# Reading a nanobody interface with BolA-like protein 2

Target, BolA-like protein 2: MEPPTAEELRERLRERLQAEHVEVQDSPQLCPGSFRVLVVSGTFRGLKTLQRHRLDNEALKEELGRIHALEQRTLTPEQWEAERGSSA

Starting nanobody (VHH): EVQLVESGGGLVQPGGSLRLSCAASGFGFDALVMSWVRQAPGKGLEWVATIIEVLGLTDYVDSVKGRFTISRDNAKKSLYLQMNSLRAEDTAVYYCARLARGYPSAGYRGQGTLVTVSS

Co-folded model of the target and the binder:
């Protein structure tokens, strides 16, 4: 069973969470099925981090069985703008 | 492309009830977060309610709490807003939207359905 591609994950997140920006890091040669994902979505406004991660996991539920490890950052567009403006 | 079509609006007296429906056409009723927003004549958009089933969460703007109920039926690809105890200030065009709180762009909402609450 092959892991999902980074594009499959991006497409799913855009579709189910209306993500405005998605970054997916994978290492198919070194760490197959392991992903670091940044999701920027207005759907996260008013949600705590745990709730955002649950929502993100639900968006990827059909892919999760093929993922060995998933690390997630879940930001509102306002949080994303603040990170880019601070350069931190 | 996904189209959202709102219906169920109309003229109703204060204290009355209406149930708004929103039907998705095409593939796109996969959004996990759905909302109702409204726009009173001459005003900006106001968020009304949000449903996130996977979190067991519904949330409402304070002015409609206890009077409005958002619900969703994924089998029918439909979103609903049950509006009870309507007041004149609820007069607005109501839109369903594929996002949480905030101002949805035109690509994320339907064309709207007019609710008029008037004696």
């Amino acid at each position: 069973m092959e892991p999902p591609t980074a594009e499959e994950l991006r497409e799913r997140l855009r579709e189910r969470l209306q993500a405005e920006h998605v970054e997916v890091q994978d290492s198919p040669q070194l760490c197959p099925g392991s992903f670091r994902v940044l999701v920027v979505s207005g759907t996260f406004r008013g949600l705590k981090t745990l709730q955002r991660h649950r929502l993100d996991n639900e968006a990827l539920k059909e892919e999760l069985g093929r993922i060995h490890a998933l690390e997630q950052r879940t930001l509102t567009p306002e949080q994303w703008e603040a990170e880019r403006g601070s350069s931190a | 492309e996904v189209q959202l079509v709102e219906s169920g609006g109309g003229l109703v007296q204060p204290g009355g009830s209406l149930r708004l429906s929103c039907a998705a056409s095409g593939f796109g009723f996969d959004a996990l977060v759905m909302s109702w927003v409204r726009q009173a004549p001459g005003k900006g958009l106001e968020w009304v309610a949000t449903i996130i089933e996977v979190l067991g969460l519904t949330d409402y703007v304070d002015s409609v709490k206890g009077r409005f109920t958002i619900s969703r039926d994924n089998a029918k690809k439909s979103l609903y807003l049950q509006m009870n105890s309507l007041r004149a200030e609820d007069t607005a065009v109501y839109y369903c939207a594929r996002l949480a709180r905030g101002y949805p762009s035109a690509g994320y909402r339907g064309q709207g359905t007019l609710v008029t609450v008037s004696s």

The site spans helices, loops and strands of the target. Binder Leu32 in CDR1 sits among target Arg16, Leu17, Leu55, Glu58 and Ala59. CDR2 covers target Leu47 and the helix bearing Gln51, Arg54 and Glu58, while CDR3 meets target Gln18 and Thr43. Numbering is sequential along each chain.

All structures, and every gain or loss in binding, are computational estimates rather than measurements. Each candidate is built on the running best, initially the starting nanobody.

## 1. F27L, L55F, L99I

Binding to the target under F27L, L55F and L99I is predicted to be impaired. Binder Leu55 originally rests against target Leu47, Gln51 and Arg54, while the other two positions only graze the surface. A phenyl ring may crowd that patch, but the candidate has no reliable pose to confirm it.

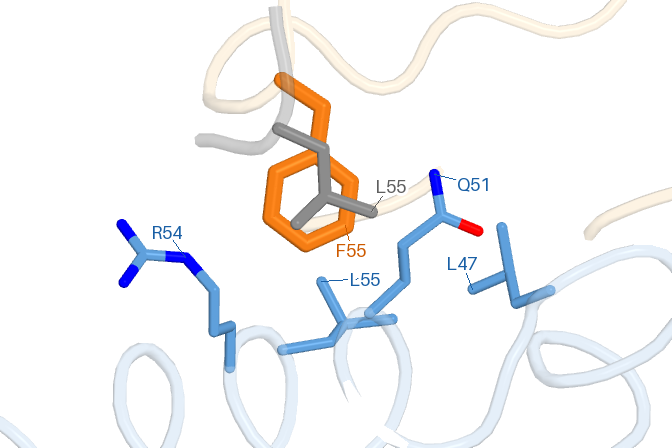
L55F beside target Leu47, Gln51, Arg54 and Leu55, with the old side chain gray, the new one orange and target residues blue. These views use one predicted model apiece and draw its polar contacts as dashes; a bond that most other predictions lack is treated as absent in the text.

## 2. L99G

The L99G variant is predicted to show stronger binding than the running best. Position 99 trades a faint contact with target Thr43 for one with Gln18, and binder Leu55 gains packing against target Leu55. Removing a little-used side chain may give CDR3 room or backbone freedom to settle. Gly99 is carried forward.

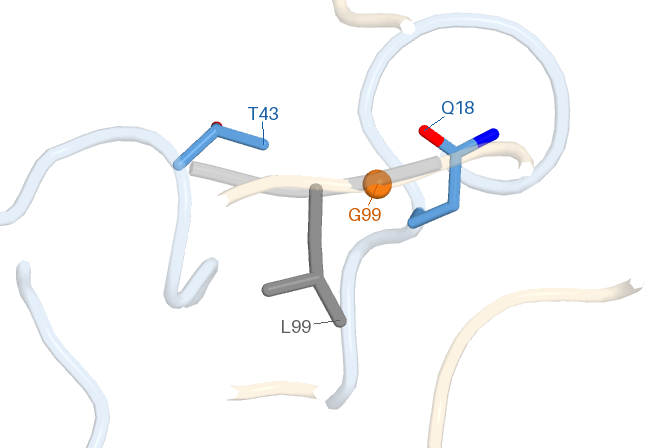
L99G with target Gln18 and Thr43.

## 3. D30N, A31S, V54I

Here is the prediction for D30N, A31S and V54I: binding is up. Asn30 hydrogen-bonds to target Glu15, where aspartate places like charges together, and Ser31 adds a hydrogen bond to target Gln18. Ile54 keeps valine's backbone hydrogen bond to target Arg54 and its packing on Glu58. No mutation is isolated, and all three enter the running best.

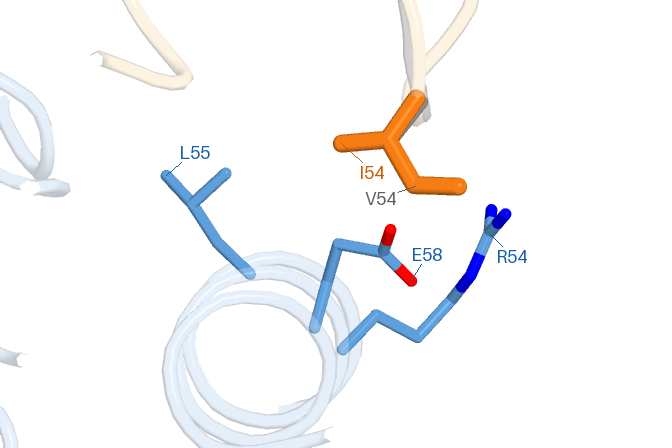
V54I with target Arg54, Leu55 and Glu58.

## 4. N30D, S31A, P104I

With N30D, S31A and P104I, modelled binding improves. The reversions give up the hydrogen bonds just gained, and Asp30 again leans on target Arg16. Position 104 makes no lasting contact before or after, yet neighbouring Tyr103 now bonds to the backbone of target Glu20 and lies against Ser41 and Thr43. Replacing a rigid proline may let the loop present its tyrosine. This candidate becomes the running best.

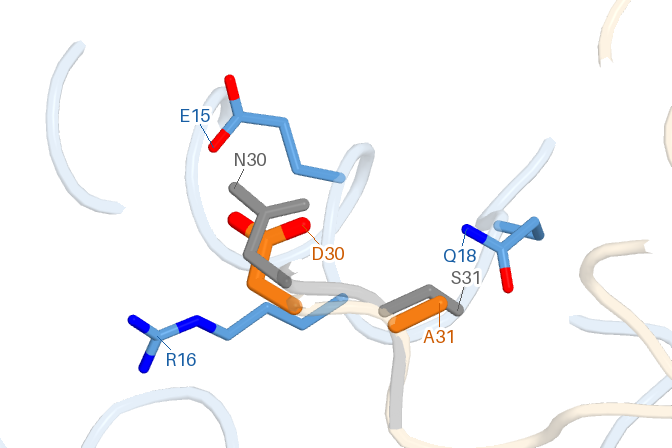
N30D and S31A with target Glu15, Arg16 and Gln18.

## 5. L32V, I54V, G107D

The binder carrying L32V, I54V and G107D is expected to fall far short of the running best. Two contacting side chains shrink: Leu32, which lies against target Leu17 and Leu55, and Ile54, against target Glu58. Position 107, previously off the interface, gains a charge. No dependable pose emerges, so the cause is unresolved.

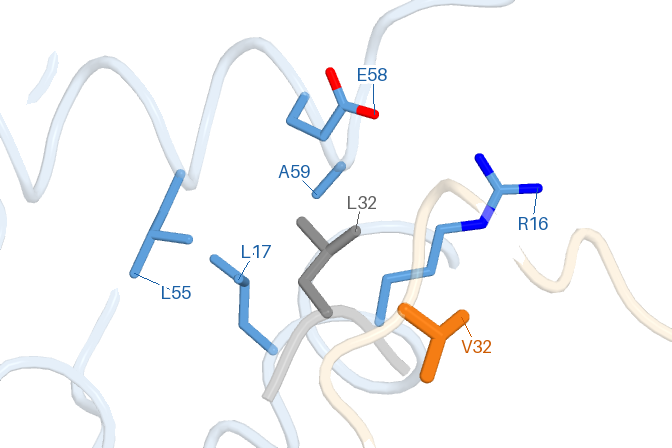
L32V with target Arg16, Leu17, Leu55, Glu58 and Ala59.

## 6. A31T, L32F, S105G

Predicted binding under A31T, L32F and S105G is severely impaired. Phe32 reaches only target Glu15 and Arg16, losing leucine's hydrophobic seat and its backbone hydrogen bond with Arg16. Gly105 drops a light contact with target Gln18.

The pose shifts, perhaps because the ring is too large. Thr31 now hydrogen-bonds to target Arg16, and binder Asp30 and Arg98 form salt bridges with target Lys61 and Glu15, respectively. New polar contacts need not make up for lost packing.

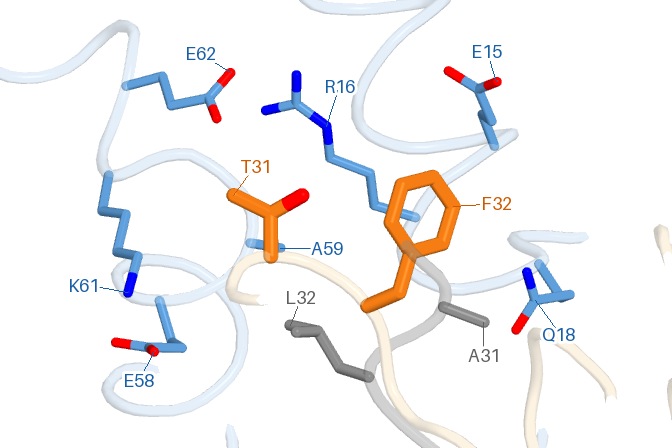
L32F and A31T with target residues including Glu15, Arg16, Ala59 and Lys61.

## 7. L55Y, G102I, S105G

The L55Y, G102I, S105G variant is expected to bind much more weakly than the running best. An aromatic ring again replaces the leucine covering target Leu47, Gln51, Arg54 and Leu55, and a branched residue replaces the glycine near target Arg45. Either could cause crowding, but the binder cannot be placed with confidence.

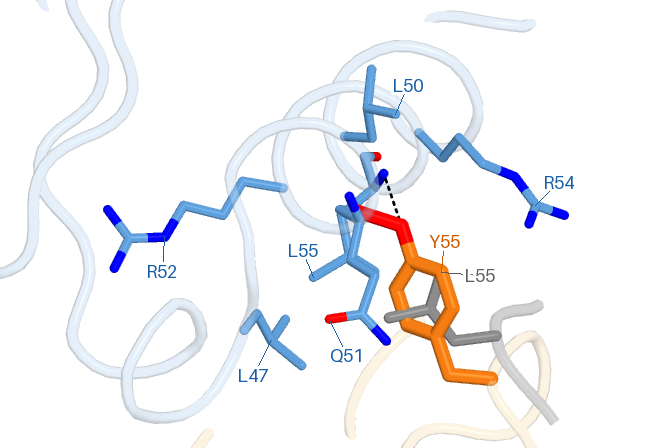
L55Y with target residues including Leu47, Gln51, Arg54 and Leu55.

## 8. L32V, I52V, I54V

The computed call for L32V, I52V and I54V is that binding is sharply down. Each side chain loses a carbon, including Ile52, which skims target Leu47 and Leu55. Together they may leave the hydrophobic surface underfilled, although no trustworthy pose supports this reading.

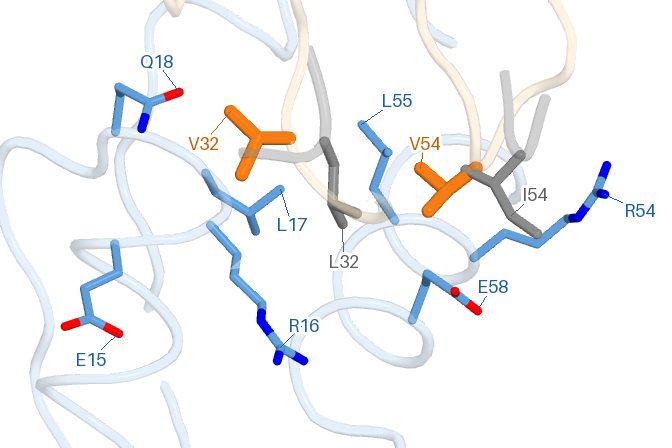
L32V and I54V laid onto the earlier pose, with target residues including Arg16, Leu17, Arg54 and Glu58.

## 9. D30F

With D30F, predicted binding suffers greatly. Asp30 lies against target Arg16, close to Glu15, whereas Phe30 holds no stable contact. Removing the like-charge pairing is therefore not enough. This charged edge of the site seems better served by a small polar residue.

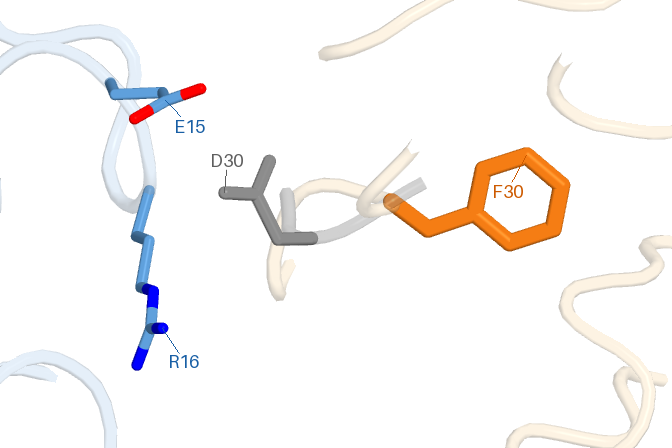
D30F with target Glu15 and Arg16.

## 10. A31P, I54V, G99E

The binder carrying A31P, I54V and G99E is predicted to underperform the running best by a wide margin. Pro31 and Glu99 only brush the target, and Val54 preserves isoleucine's contacts. Binder Asp30 gains a salt bridge with target Arg16, but Tyr103 of CDR3 loses its hold on target Gln18. A side chain at 99 may disturb the loop, though it is not tested alone here.

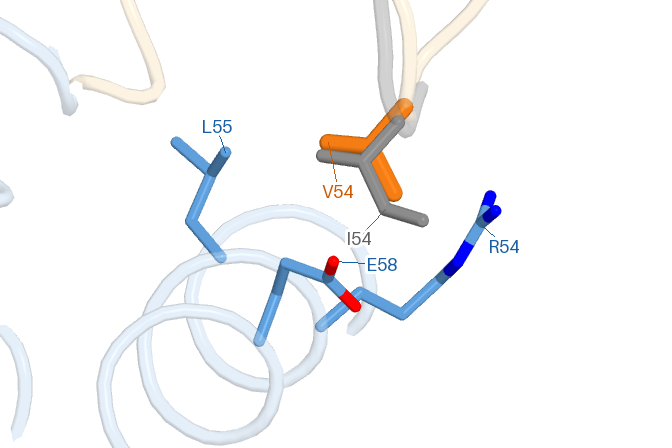
I54V with target Arg54, Leu55 and Glu58.

## 11. L32N, I52F, L57K

Binding under L32N, I52F and L57K is expected to be heavily impaired. A polar amide replaces the leucine facing target Leu17 and Leu55, while bulk and charge arrive at positions that lightly touch target Leu47. All could suit this nonpolar surface poorly, but the model finds no convincing pose.

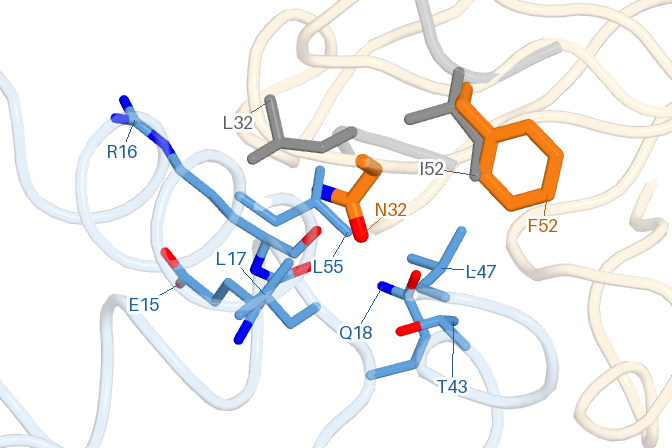
L32N and I52F laid onto the earlier pose, with target residues including Arg16, Leu17, Leu47 and Leu55.

## 12. L32W, V33L, I54K

The L32W, V33L, I54K variant is expected to show far weaker binding than the running best. It enlarges both the closely surrounded Leu32 and Val33, which rests on target Thr43. Lys54 could in principle pair with target Glu58, but no reliable pose shows this. Overfilling at CDR1 is one possible explanation.

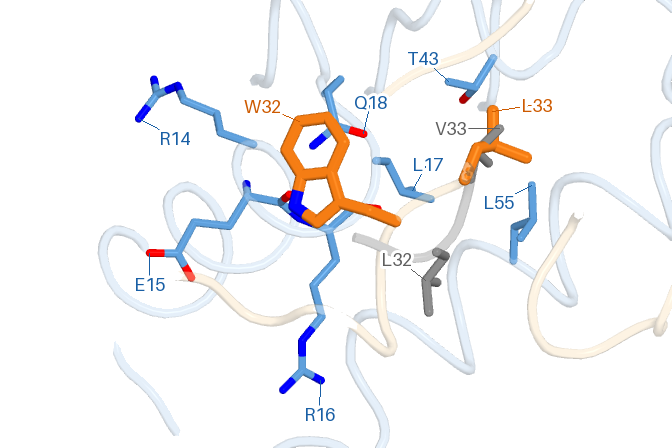
L32W and V33L laid onto the earlier pose, with target residues including Arg16, Leu17, Thr43 and Leu55.

## 13. Y103R

Here is the prediction for Y103R: binding is steeply down. Tyr103 spreads over target Gln18, Ser41, Gly42 and Thr43, hydrogen-bonding to the backbones of Gln18 and Glu20 and to the Glu20 side chain. Arginine keeps none of this, and new contacts from binder Ala100, Arg101 and Tyr108 do not compensate. The patch appears to want a flat ring tipped with a hydroxyl.

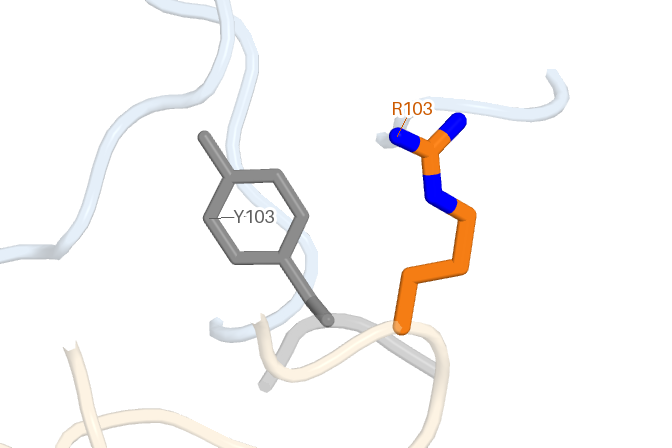
Y103R with the old binder laid onto the new pose and no target residue near enough to draw.

## 14. G99Q, G102E, S105Y

With G99Q, G102E and S105Y, modelled binding suffers badly. The original small residues lightly touch target Gln18, Thr43 and Arg45, while their replacements find no steady partner. Binder Tyr103 also loses its bond to the target Glu20 backbone and its packing on Ser41 and Thr43. The added bulk plausibly reshapes CDR3.

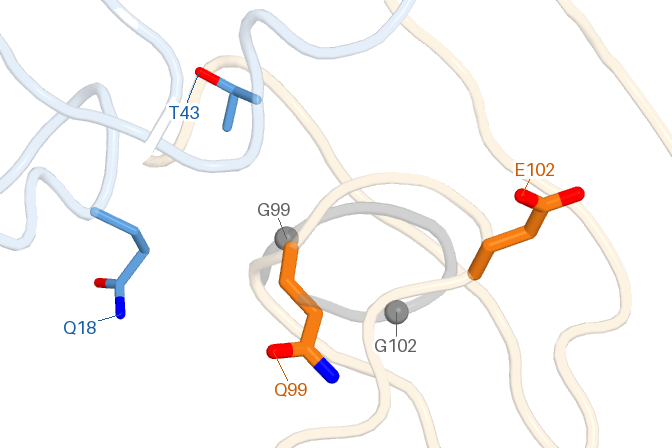
G102E and G99Q with target Gln18 and Thr43.

## 15. A31H, L55Q, Y103N

The binder carrying A31H, L55Q and Y103N is expected to bind far less well than the running best. Amides replace both the leucine against target Leu47 and the ring over target Ser41 to Thr43, and the lightly engaged Ala31 grows. Lost packing is a reasonable guess, but the pose is too uncertain to tell.

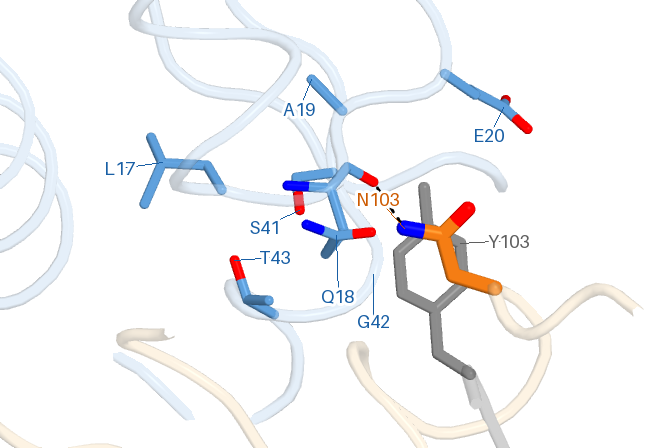
Y103N with target residues including Gln18, Glu20, Ser41 and Thr43.

## 16. I52L

Computed binding under I52L is strongly impaired. Leu52 actually sits more firmly on target Leu55 than isoleucine does, but binder Tyr103 loses its packing on target Ser41 and Thr43. Moving a branch point may alter how the loops fit together, so that a local gain costs contacts elsewhere.

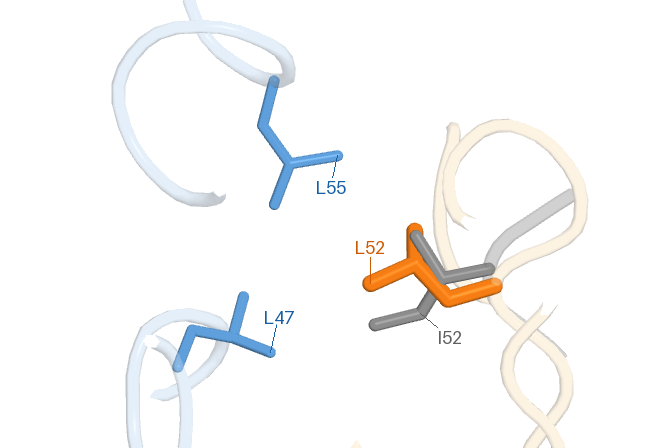
I52L with target Leu47 and Leu55.

## 17. I54V, G99E, G102D

The I54V, G99E, G102D variant is predicted to bind much more weakly than the running best. Val54 still meets target Glu58 but lacks the backbone bond to Arg54, and neither new acid finds a lasting partner. Binder Tyr103 gives up its bonds to the target Gln18 and Glu20 backbones and gains contact with Arg45. Replacing the glycines again seems to misplace the tyrosine.

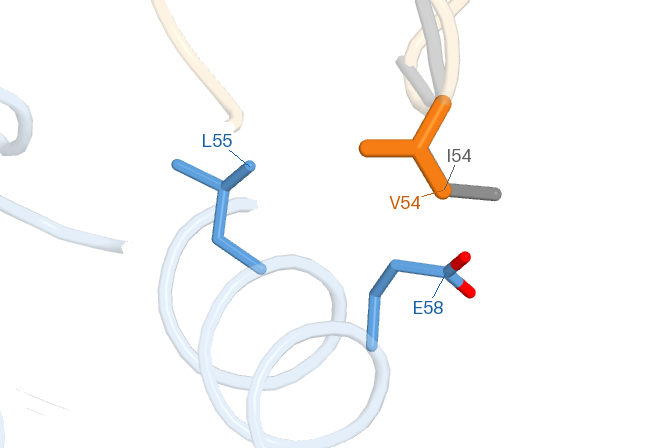
I54V with target Leu55 and Glu58.

## 18. G99S

The computed call for G99S is that binding is far down. Serine, like glycine, only grazes target Gln18, but binder Arg98 and Tyr103 both lose their grip on that residue. New packing by binder Ala100 and Tyr108 does not offset this. That so small a side chain is costly suggests the loop needs glycine's lack of bulk or its backbone freedom.

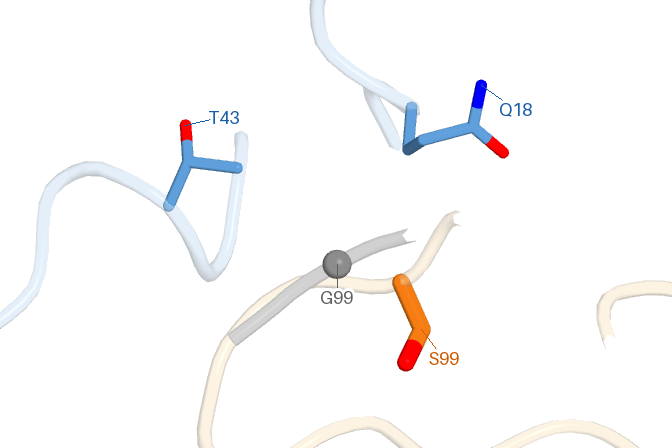
G99S with target Gln18 and Thr43.

## 19. F27L, L32V, I54V

With F27L, L32V and I54V, predicted binding improves. Both valines retain their predecessors' packing partners and backbone hydrogen bonds, position 27 stays off the interface, and binder Asp30 gains a salt bridge with target Arg16. All three mutations are kept.

The same valines appear in candidates 5 and 8, which fare far worse. Either G107D and I52V do the damage there, or F27L helps CDR1 accommodate valine here. The contacts do not distinguish these readings.

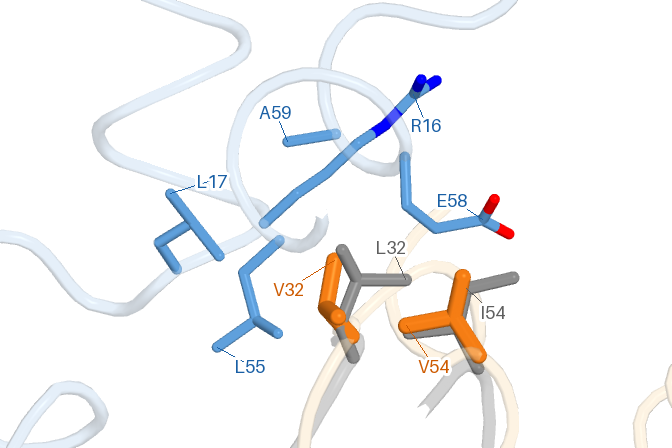
L32V and I54V with target Arg16, Leu17, Leu55, Glu58 and Ala59.

## The overall best and what the target wants

Candidate 19 is the overall best, predicted to bind far better than the start. It carries F27L, L32V, L99G and P104I.

Final sequence: EVQLVESGGGLVQPGGSLRLSCAASGLGFDAVVMSWVRQAPGKGLEWVATIIEVLGLTDYVDSVKGRFTISRDNAKKSLYLQMNSLRAEDTAVYYCARGARGYISAGYRGQGTLVTVSS

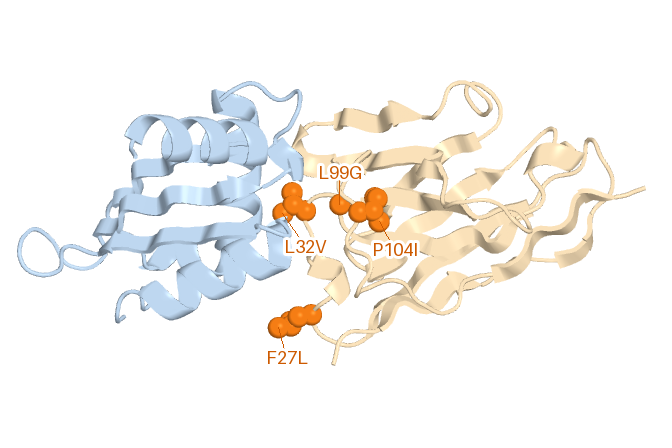
The final complex, with the target pale blue, the binder pale orange and side chains that differ from the start as orange spheres.

In CDR1, the predictions favor a modest aliphatic residue at 32, valine or leucine according to context, seated against target Leu17, Leu55 and Ala59 with its backbone bonded to Arg16. Binder Val33 covers target Thr43. Position 30 suits a small polar residue, aspartate for target Arg16 or asparagine for Glu15.

In CDR2, they favor isoleucine at 52, valine or isoleucine at 54, and leucine at 55, together covering target Leu47 and the adjacent helix.

In CDR3, they favor Tyr103 lying across target Gln18 and Ser41 to Thr43 and hydrogen-bonding to Glu20. Binder residues with little contact of their own appear to position it: Gly99 most clearly, with Gly102 and Ile104 supported only by combined mutations.

The predictions argue against replacing binder Tyr103 or Gly99, and against phenylalanine at 30 or leucine at 52. Aromatic or polar residues at binder positions 32 and 55 also fare poorly, though always alongside other mutations. Above all, avoid gaining a local contact at the expense of the seat of residue 32 or the placement of Tyr103.